# Antibody Fv replacements against an archaeal CRM domain-containing protein

Target, a CRM domain-containing protein from unclassified Archaea: MQISNITTVNIGKNGLTPEILKHLKKLLEQKKIIKIKFLKTAQFTDEELISLPGKIVKKIGRTIIIEKKQ

Starting Fv: VH: QVQLVQSGGGVVQPRRSLRLSCAASGFTEEILLDHWVRQAPGKGLEWVAVIFWILPEPYYADSVKGRFTVSRDNSKNTLYLQMNSLRAEDTSVYYCARFDLGGPSPNGFRDPERTWGQGTLVTVSS VL: QPVLTQPPSASGSPGQRVTISCSGSSSGFEDSSVNWYQQLPGTAPKLLIYSNRRNGSGVPDRFSGSKSGTSASLAISGLQSEDEAVYYCAALFFDDEPDRVFGGGTKLTVL

This is the structural model for those sequences.
Amino acid sequence: MQISNITTVNIGKNGLTPEILKHLKKLLEQKKIIKIKFLKTAQFTDEELISLPGKIVKKIGRTIIIEKKQ
Amino acid sequence: QVQLVQSGGGVVQPRRSLRLSCAASGFTEEILLDHWVRQAPGKGLEWVAVIFWILPEPYYADSVKGRFTVSRDNSKNTLYLQMNSLRAEDTSVYYCARFDLGGPSPNGFRDPERTWGQGTLVTVSS
Amino acid sequence: QPVLTQPPSASGSPGQRVTISCSGSSSGFEDSSVNWYQQLPGTAPKLLIYSNRRNGSGVPDRFSGSKSGTSASLAISGLQSEDEAVYYCAALFFDDEPDRVFGGGTKLTVL
């Protein structure tokens, strides 16, 4: 239920680029927990989610919540 | 076209170590997932480990955590699996696989391609 | 630990359509994507289907995948003798750390 106040990063049609992954890493170091939302124009494979720089704590449809790893 | 050539297998005693290598030849894309998958004789496939080249924090199957370490040498385009404290149940053919995610596409999908090595037998026996 | 269940065997005659099922044991399976792999005798596995229904590179349209709720299916139409192989489903689960699970495999015999 903490989803509404979590910093959100929207992922558009270019998907998870190396630049976005590096940005997510920096943001996660600052925020500790972030929400990633794949917009309707973006698709992803489950294998791509392994590349996310945090621990996946929730995956609901097109929304992924990641937490900074210890 | 990419080829994955494996080496380093063999027969080894329990509690000993062995290092597997997986060398890629040919062109590769920038975004890569490299995997180790094993198959015990007459059995099915079992996922062992994965490493991502940009953010190289690997993940391991529970059965190998603390004993196996995956790494990459990007200058040699080579993936390694260091296997310590080997047990009889680690006896398997070990495959490396490269999941090339490809570049971004206009419709948000990557066009993934997966290349497998030829497999390397590791036998852990007294 | 999540489990993916496949029938241990399947069979069909040349030209027929065969389906192979893959059932997930955990609630996370509904949100997971399923891959399918073909392993010909004595060879490494090959990706057939990813993201439930997308054909891998060079995989002909007679191979198709689908997924509904707790079940995924691989269909092979126009069955050929070279399709005789073991077929594995696989999925990723994110309940804690990423957990990669293969089904037990289905040995397809072409009659």
């Amino acid at each position: 239920m903490q989803i509404s106040n979590i910093t959100t990063v929207n992922i558009g049609k270019n998907g998870l680029t190396p630049e976005i992954l590096k940005h997510l890493k920096k943001l996660l170091e600052q925020k500790k927990i972030i929400k990633i939302k794949f917009l309707k124009t973006a698709q992803f494979t489950d294998e791509e989610l392994i590349s996310l720089p945090g621990k996946i704590v929730k995956k609901i449809g097109r929304t992924i919540i990641i937490e900074k790893k210890q | 076209q990419v080829q994955l050539v494996q080496s380093g297998g063999g027969v080894v005693q329990p509690r000993r170590s062995l290092r597997l290598s997986c060398a890629a030849s040919g062109f590769t894309e920038e975004i890569l997932l490299d995997h180790w998958v094993r198959q015990a004789p007459g059995k099915g496939l079992e996922w062992v480990a994965v490493i991502f080249w940009i953010l190289p924090e690997p993940y391991y199957a529970d059965s190998v955590k603390g004993r196996f370490t995956v790494s990459r040498d990007n200058s040699k385009n080579t993936l390694y699996l260091q296997m310590n404290s080997l047990r009889a149940e680690d006896t398997s053919v070990y495959y490396c696989a490269r999941f090339d995610l490809g570049g971004p596409s206009p419709n948000g999908f990557r066009d993934p391609e997966r290349t497998w090595g030829q497999g390397t037998l590791v036998t852990v026996s007294s | 630990q999540p489990v993916l269940t496949q029938p241990p065997s399947a069979s069909g005659s040349p030209g027929q359509r065969v389906t192979i099922s893959c059932s997930g044991s955990s609630s996370g399976f509904e949100d997971s994507s399923v891959n399918w792999y073909q392993q010909l005798p004595g060879t490494a596995p090959k990706l057939l289907i990813y993201s439930n229904r997308r054909n891998g590179s060079g995989v002909p349209d007679r191979f198709s995948g689908s997924k509904s709720g707790t079940s995924a299916s691989l269909a092979i139409s126009g069955l050929q003798s070279e399709d005789e192989a073991v077929y594995y489903c696989a999925a990723l689960f994110f309940d804690d750390e990423p957990d990669r699970v293969f089904g037990g495999g289905t040995k397809l015999t072409v009659l």

The site centred on the target helix from Asp46 to Ser51, flanked by Asn14, Gln43, a hydrophobic patch around Leu21, and strands bearing Ile56 and Lys59. Numbering is sequential along each chain. Binder residues are marked heavy or light; all others belong to the target.

All structures, and all effects on binding, were computed rather than measured. Each mutant was compared with the baseline, the best design up to that point.

## Heavy Glu57→Lys

Heavy Glu57, in CDR-H2, had no stable target contact. Its replacement was predicted to improve binding and was kept. The lysine only grazed the like-charged Lys69, while light Arg100 gained contact with Glu47 and heavy Leu55 left Pro53. These contacts offered no clear explanation.

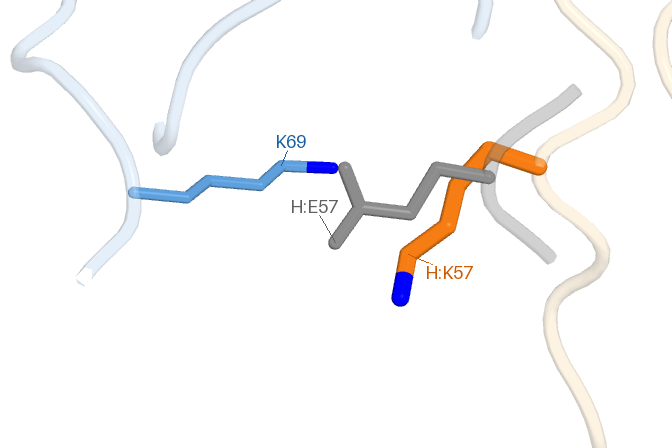
Heavy Glu57→Lys near Lys69, with the old side chain gray, the new one orange and target residues blue. In every panel, a dashed line is a polar contact in that particular model; a bond that most other predictions lack is treated as absent in the text.

## Heavy Arg110→Phe

Heavy Arg110, in CDR-H3, formed a salt bridge with Glu48 and a hydrogen bond to the Asn14 backbone. With phenylalanine, predicted binding was far weaker. The complex could not be modelled reliably, probably because the ring can make neither polar interaction.

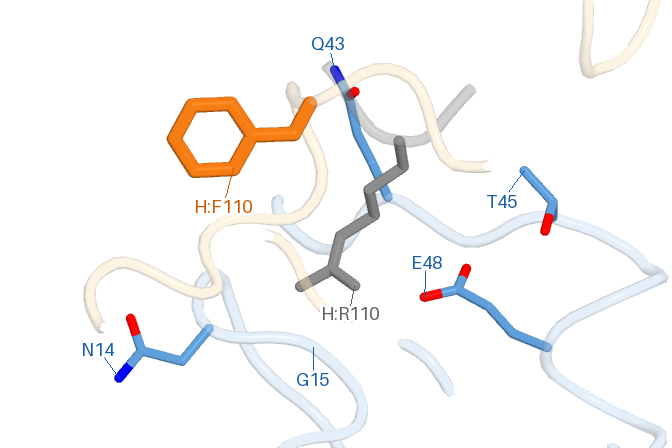
Heavy Arg110→Phe with Asn14, Gln43 and Glu48.

## Heavy Pro106→Ser / heavy Pro112→Glu / light Ser51→Leu

Neither CDR-H3 proline held a persistent contact, and light Ser51 brushed Phe44 and Thr45. The combination was predicted to diminish binding sharply. No dependable pose emerged; a looser loop or crowding by leucine might have been responsible.

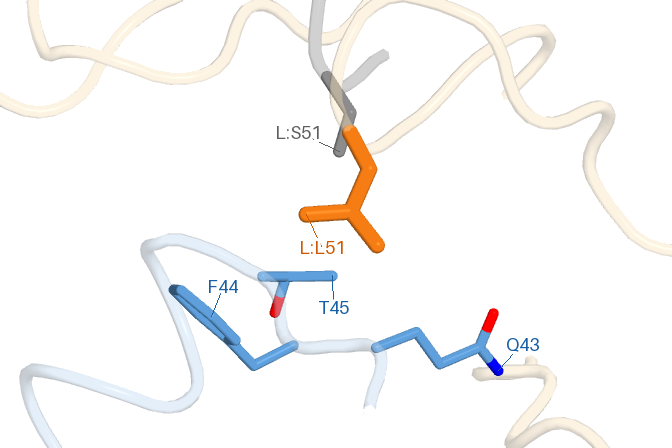
Light Ser51→Leu with Gln43, Phe44 and Thr45.

## Light Leu92→Ile

Light Leu92, in CDR-L3, rested against Asp46 and Ile50. Isoleucine was predicted to boost binding and entered the baseline. It kept both contacts and added Glu47. Heavy Arg114 also formed a salt bridge with Glu47, and light Phe94 gained contacts with Asp46 and Lys59. Branching nearer the backbone may have seated the loop better against the helix.

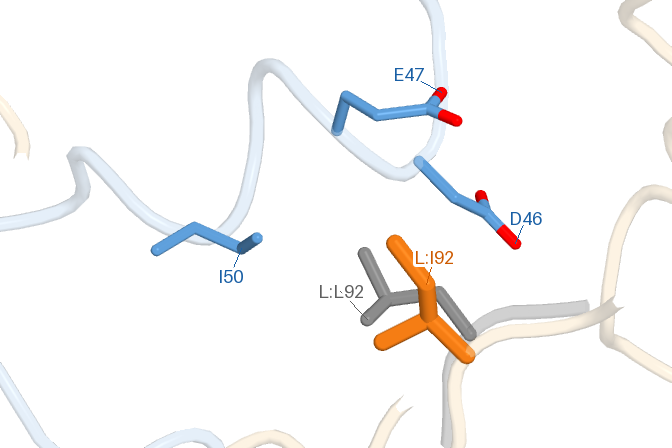
Light Leu92→Ile with Asp46, Glu47 and Ile50.

## Heavy Leu33→Thr / heavy Leu55→Thr / heavy Arg110→Phe

Heavy Leu33 contacted Glu47 and Ile50, heavy Leu55 met Leu21, and heavy Arg110 bonded to the Asn14 backbone. Predicted binding was much weaker for this mutant. Its placement was uncertain. The phenylalanine had sufficed for such a result earlier, so the threonines could not be judged.

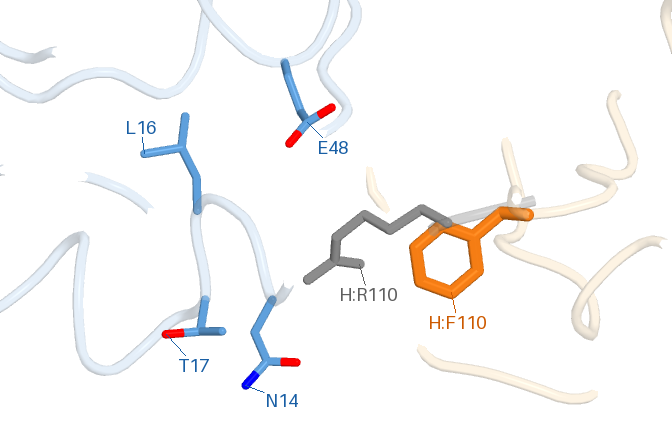
Heavy Arg110→Phe, laid onto the earlier design's pose, with Asn14 and Glu48.

## Heavy Tyr59→Gln / heavy Gly108→Leu / light Phe94→Leu

Heavy Tyr59 lay against Ile50 and hydrogen-bonded to Lys69, while heavy Gly108 skimmed Lys13. Light Phe94 spanned Asp46, Leu49, Ile50, Ile56 and Lys59. Together the replacements were predicted to impair binding severely. No reliable arrangement was found, plausibly because two broad aromatic surfaces disappeared at once.

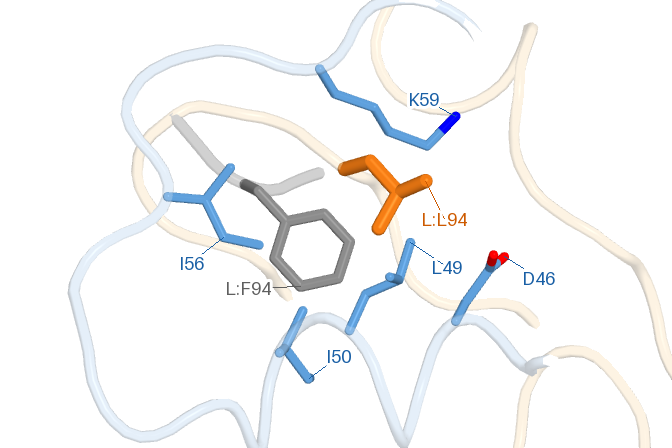
Light Phe94→Leu with Leu49, Ile50, Ile56 and Lys59.

## Heavy Leu33→Ile / heavy Phe52→Asn / heavy Phe109→Ile

Heavy Leu33 touched Glu47 and Ile50, heavy Phe52 covered Leu21 and Ser51, and heavy Phe109 met Gln43. Predicted binding was stronger, and all three replacements were retained. Heavy Asn52 kept Ser51, whereas the isoleucines made only glancing contacts. Asparagine may suit the small, polar serine, but the thinner contacts did not explain the gain.

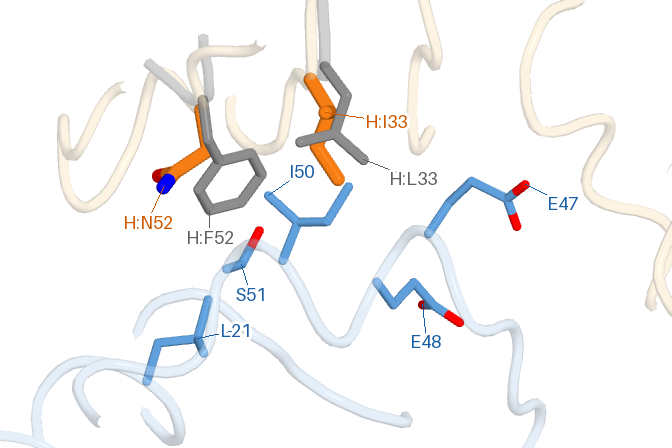
Heavy Leu33→Ile and heavy Phe52→Asn with Leu21, Glu47 and Ser51.

## Heavy Tyr59→Arg / heavy Phe99→Leu / light Asp96→Glu

Heavy Tyr59 contacted Ile50, heavy Phe99 lay across Glu47 and Glu48, and light Asp96 formed a salt bridge with Lys55. This set was predicted to diminish binding greatly. Heavy Arg59 still reached Ile50, but heavy Leu99 kept only Glu47, the longer light Glu96 lost the salt bridge, and light Pro98 left Ile50. These losses probably added up.

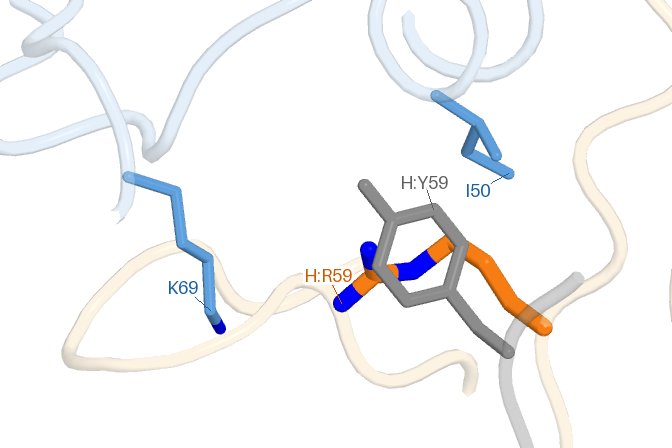
Heavy Tyr59→Arg with Ile50 and Lys69.

## Heavy Phe99→Leu / light Ser51→Arg / light Phe94→Leu

Heavy Phe99 covered Glu47 and Glu48, light Ser51 bordered Phe44 and Thr45, and light Phe94 contacted Asp46, Leu49, Ile56 and Lys59. Predicted binding was far weaker. The model gave no trustworthy pose. Leucine may be too small to substitute for these rings, although neither replacement was tested alone.

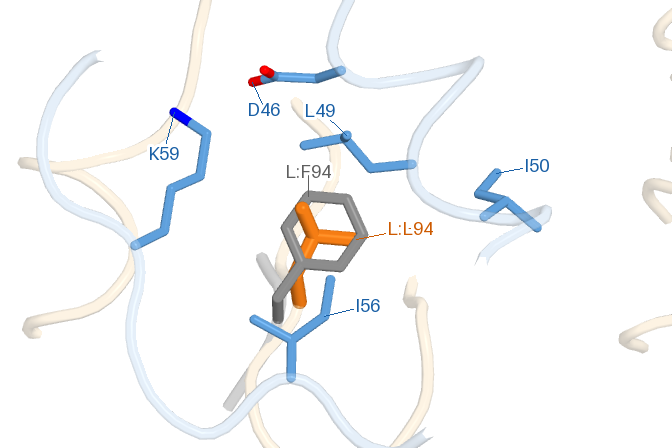
Light Phe94→Leu with Asp46, Leu49, Ile56 and Lys59.

## Light Asp31→Asn

Light Asp31, in CDR-L1, hydrogen-bonded through its backbone to Lys59. Asparagine left predicted binding essentially unchanged and was not adopted. The bond persisted, suggesting that it did not need the side-chain charge.

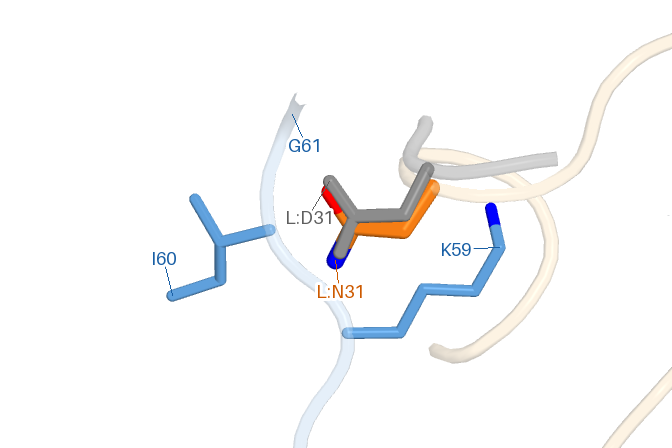
Light Asp31→Asn with Lys59, Ile60 and Gly61.

## Light Ser33→Asp

The backbone of light Ser33 bonded to Asp46. Aspartate was predicted to preserve binding, and the baseline stood. It kept that bond and added packing and a hydrogen bond to the Asp46 backbone, while heavy Arg110 bonded to the Asn14 backbone. Repulsion between the two aspartates may have offset these gains.

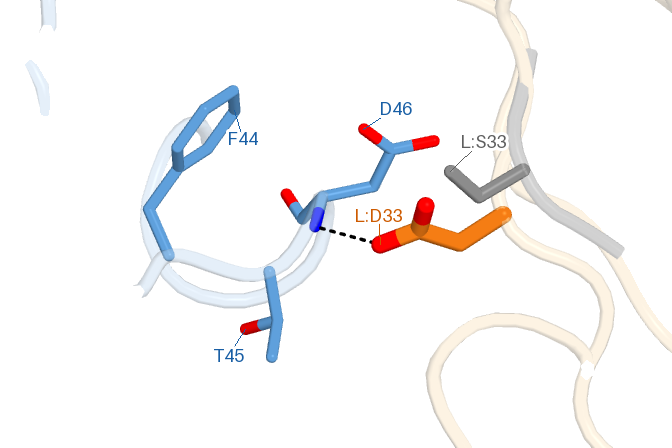
Light Ser33→Asp with Phe44, Thr45 and Asp46.

## Heavy Arg110→Phe

In this baseline, heavy Arg110 leaned on Gln43 and formed a salt bridge with Glu48. Phenylalanine was predicted to impair binding. The ring settled against Thr45, which apparently did not compensate for the lost charge pair.

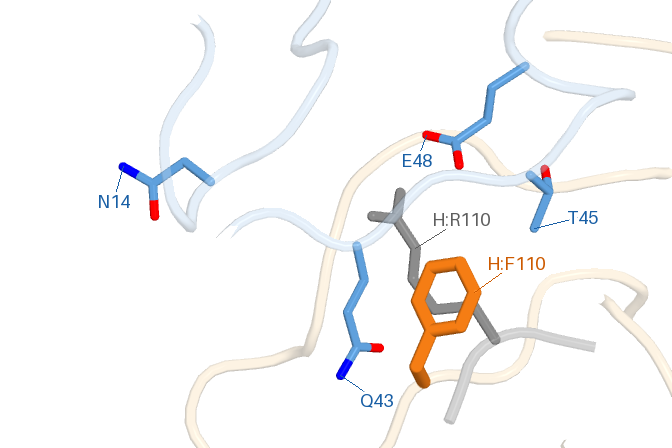
Heavy Arg110→Phe with Gln43, Thr45 and Glu48.

## Heavy Gly108→Arg / heavy Pro112→Leu / light Ser51→Pro

Heavy Gly108 grazed Gln43, heavy Pro112 met Glu47, and light Ser51 lightly touched Phe44 and Thr45. Predicted binding was weaker for the mutant. Heavy Arg108 took over the Glu48 salt bridge from heavy Arg110, and the other new residues held no lasting contact. One bridge thus seemed merely to replace another while packing was lost.

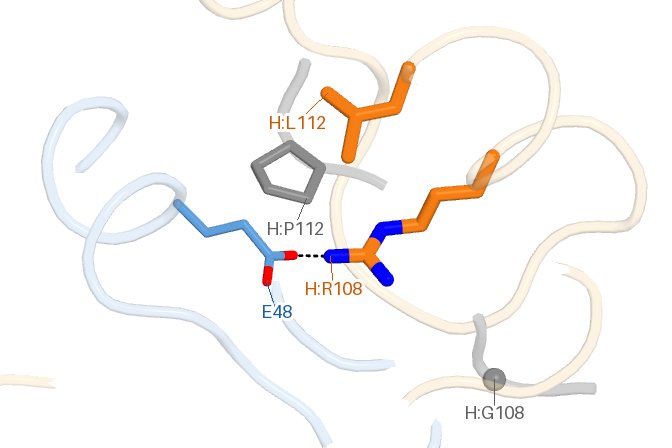
Heavy Gly108→Arg and heavy Pro112→Leu with Glu48, the old binder laid onto the new pose.

## Heavy Leu101→Arg / heavy Ile109→Arg / light Asp31→Asn

Heavy Leu101 contacted Glu48, heavy Ile109 brushed Gln43, and the light Asp31 backbone bonded to Lys59. The combination was predicted to improve binding and became the baseline. Heavy Arg101 hydrogen-bonded to the Asn14 backbone, heavy Arg109 stayed marginal, and light Asn31 added a bond to the Lys59 backbone. Since the asparagine alone had been neutral, one or both arginines probably contributed, perhaps by complementing the acidic helix.

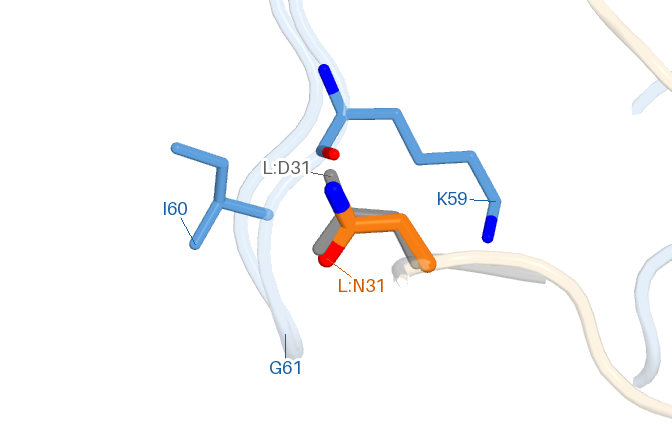
Light Asp31→Asn with Lys59, Ile60 and Gly61.

## Light Ser33→Asp

Light Ser33 still made its backbone bond to Asp46. Predicted binding was about the same with aspartate, which was not kept. Added packing against Asp46, and new contacts from heavy Ile33 and heavy Arg109, may have been balanced by the closely spaced negative charges.

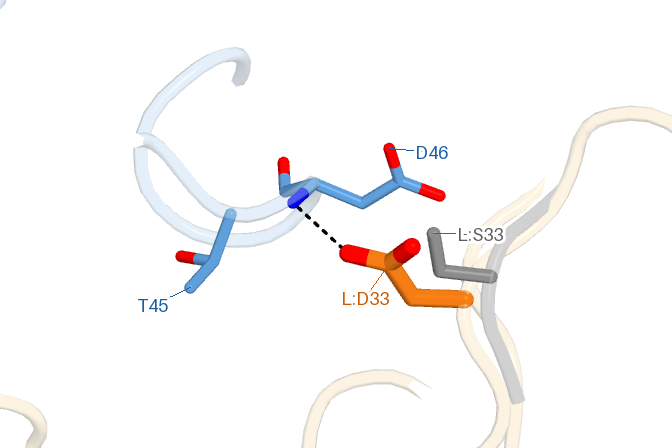
Light Ser33→Asp with Thr45 and Asp46.

## Heavy Leu32→Ile

Heavy Leu32, in CDR-H1, did not engage the target consistently. Isoleucine made little difference to predicted binding and was not retained. It also stayed out of contact, which likely explains the tolerance, although heavy Arg109 gained packing against Gln43.

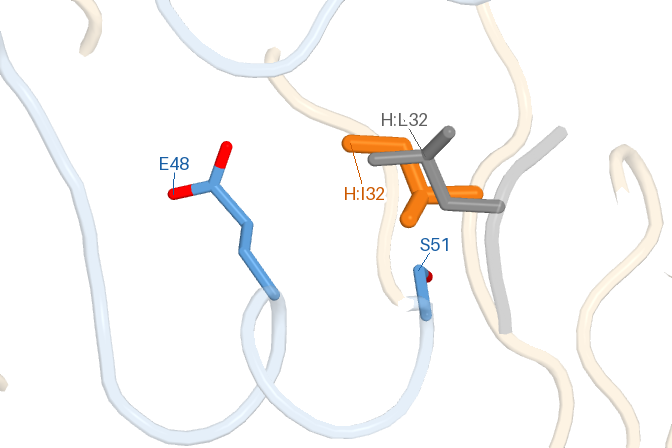
Heavy Leu32→Ile with Glu48 and Ser51.

## The final design

The best design carried heavy Leu33→Ile / Phe52→Asn / Glu57→Lys / Leu101→Arg / Phe109→Arg and light Asp31→Asn / Leu92→Ile. Its predicted binding was far stronger than at the start, and its interface was modelled with confidence.

Final sequence: VH: QVQLVQSGGGVVQPRRSLRLSCAASGFTEEILIDHWVRQAPGKGLEWVAVINWILPKPYYADSVKGRFTVSRDNSKNTLYLQMNSLRAEDTSVYYCARFDRGGPSPNGRRDPERTWGQGTLVTVSS VL: QPVLTQPPSASGSPGQRVTISCSGSSSGFENSSVNWYQQLPGTAPKLLIYSNRRNGSGVPDRFSGSKSGTSASLAISGLQSEDEAVYYCAAIFFDDEPDRVFGGGTKLTVL

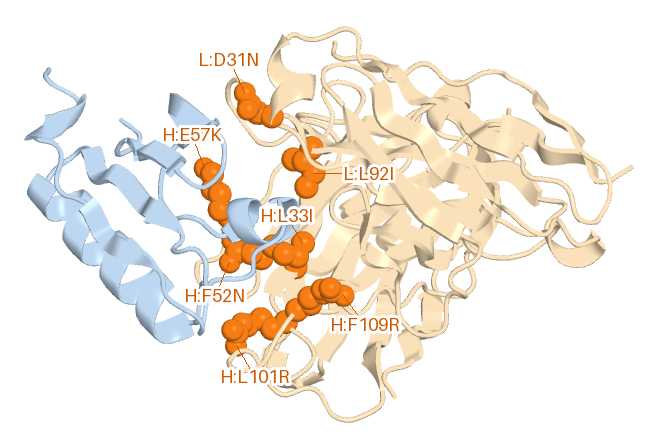
The final complex, with the target pale blue, the binder pale orange and side chains that differ from the start as orange spheres.

## What the target wants from a binder

The predictions favored arginine at heavy 110, pairing with Glu48 and bonding to the backbone around Asn14 and Gln43. Phenylalanine there was unfavorable whenever tried. They also favored isoleucine over leucine at light 92, against Asp46, Glu47 and Ile50.

Evidence from combined replacements was less direct. It supported a hydrogen-bonding arginine at heavy 101 and aromatic rings at light 94 between helix and strands, heavy 99 over Glu47 and Glu48, and heavy 59 beside Ile50. It also supported the short aspartate at light 96 for pairing with Lys55. In the final model, aliphatic heavy Ile54 and Leu55 covered the Leu21 patch, while light 31 and 33 bonded through their backbones and had tolerated the replacements tried.

The predictions argued against shrinking those three rings, replacing the prolines at heavy 106 and 112, or altering light Ser51, though each was tested only in combination. An extra acid beside Asp46 brought no predicted benefit.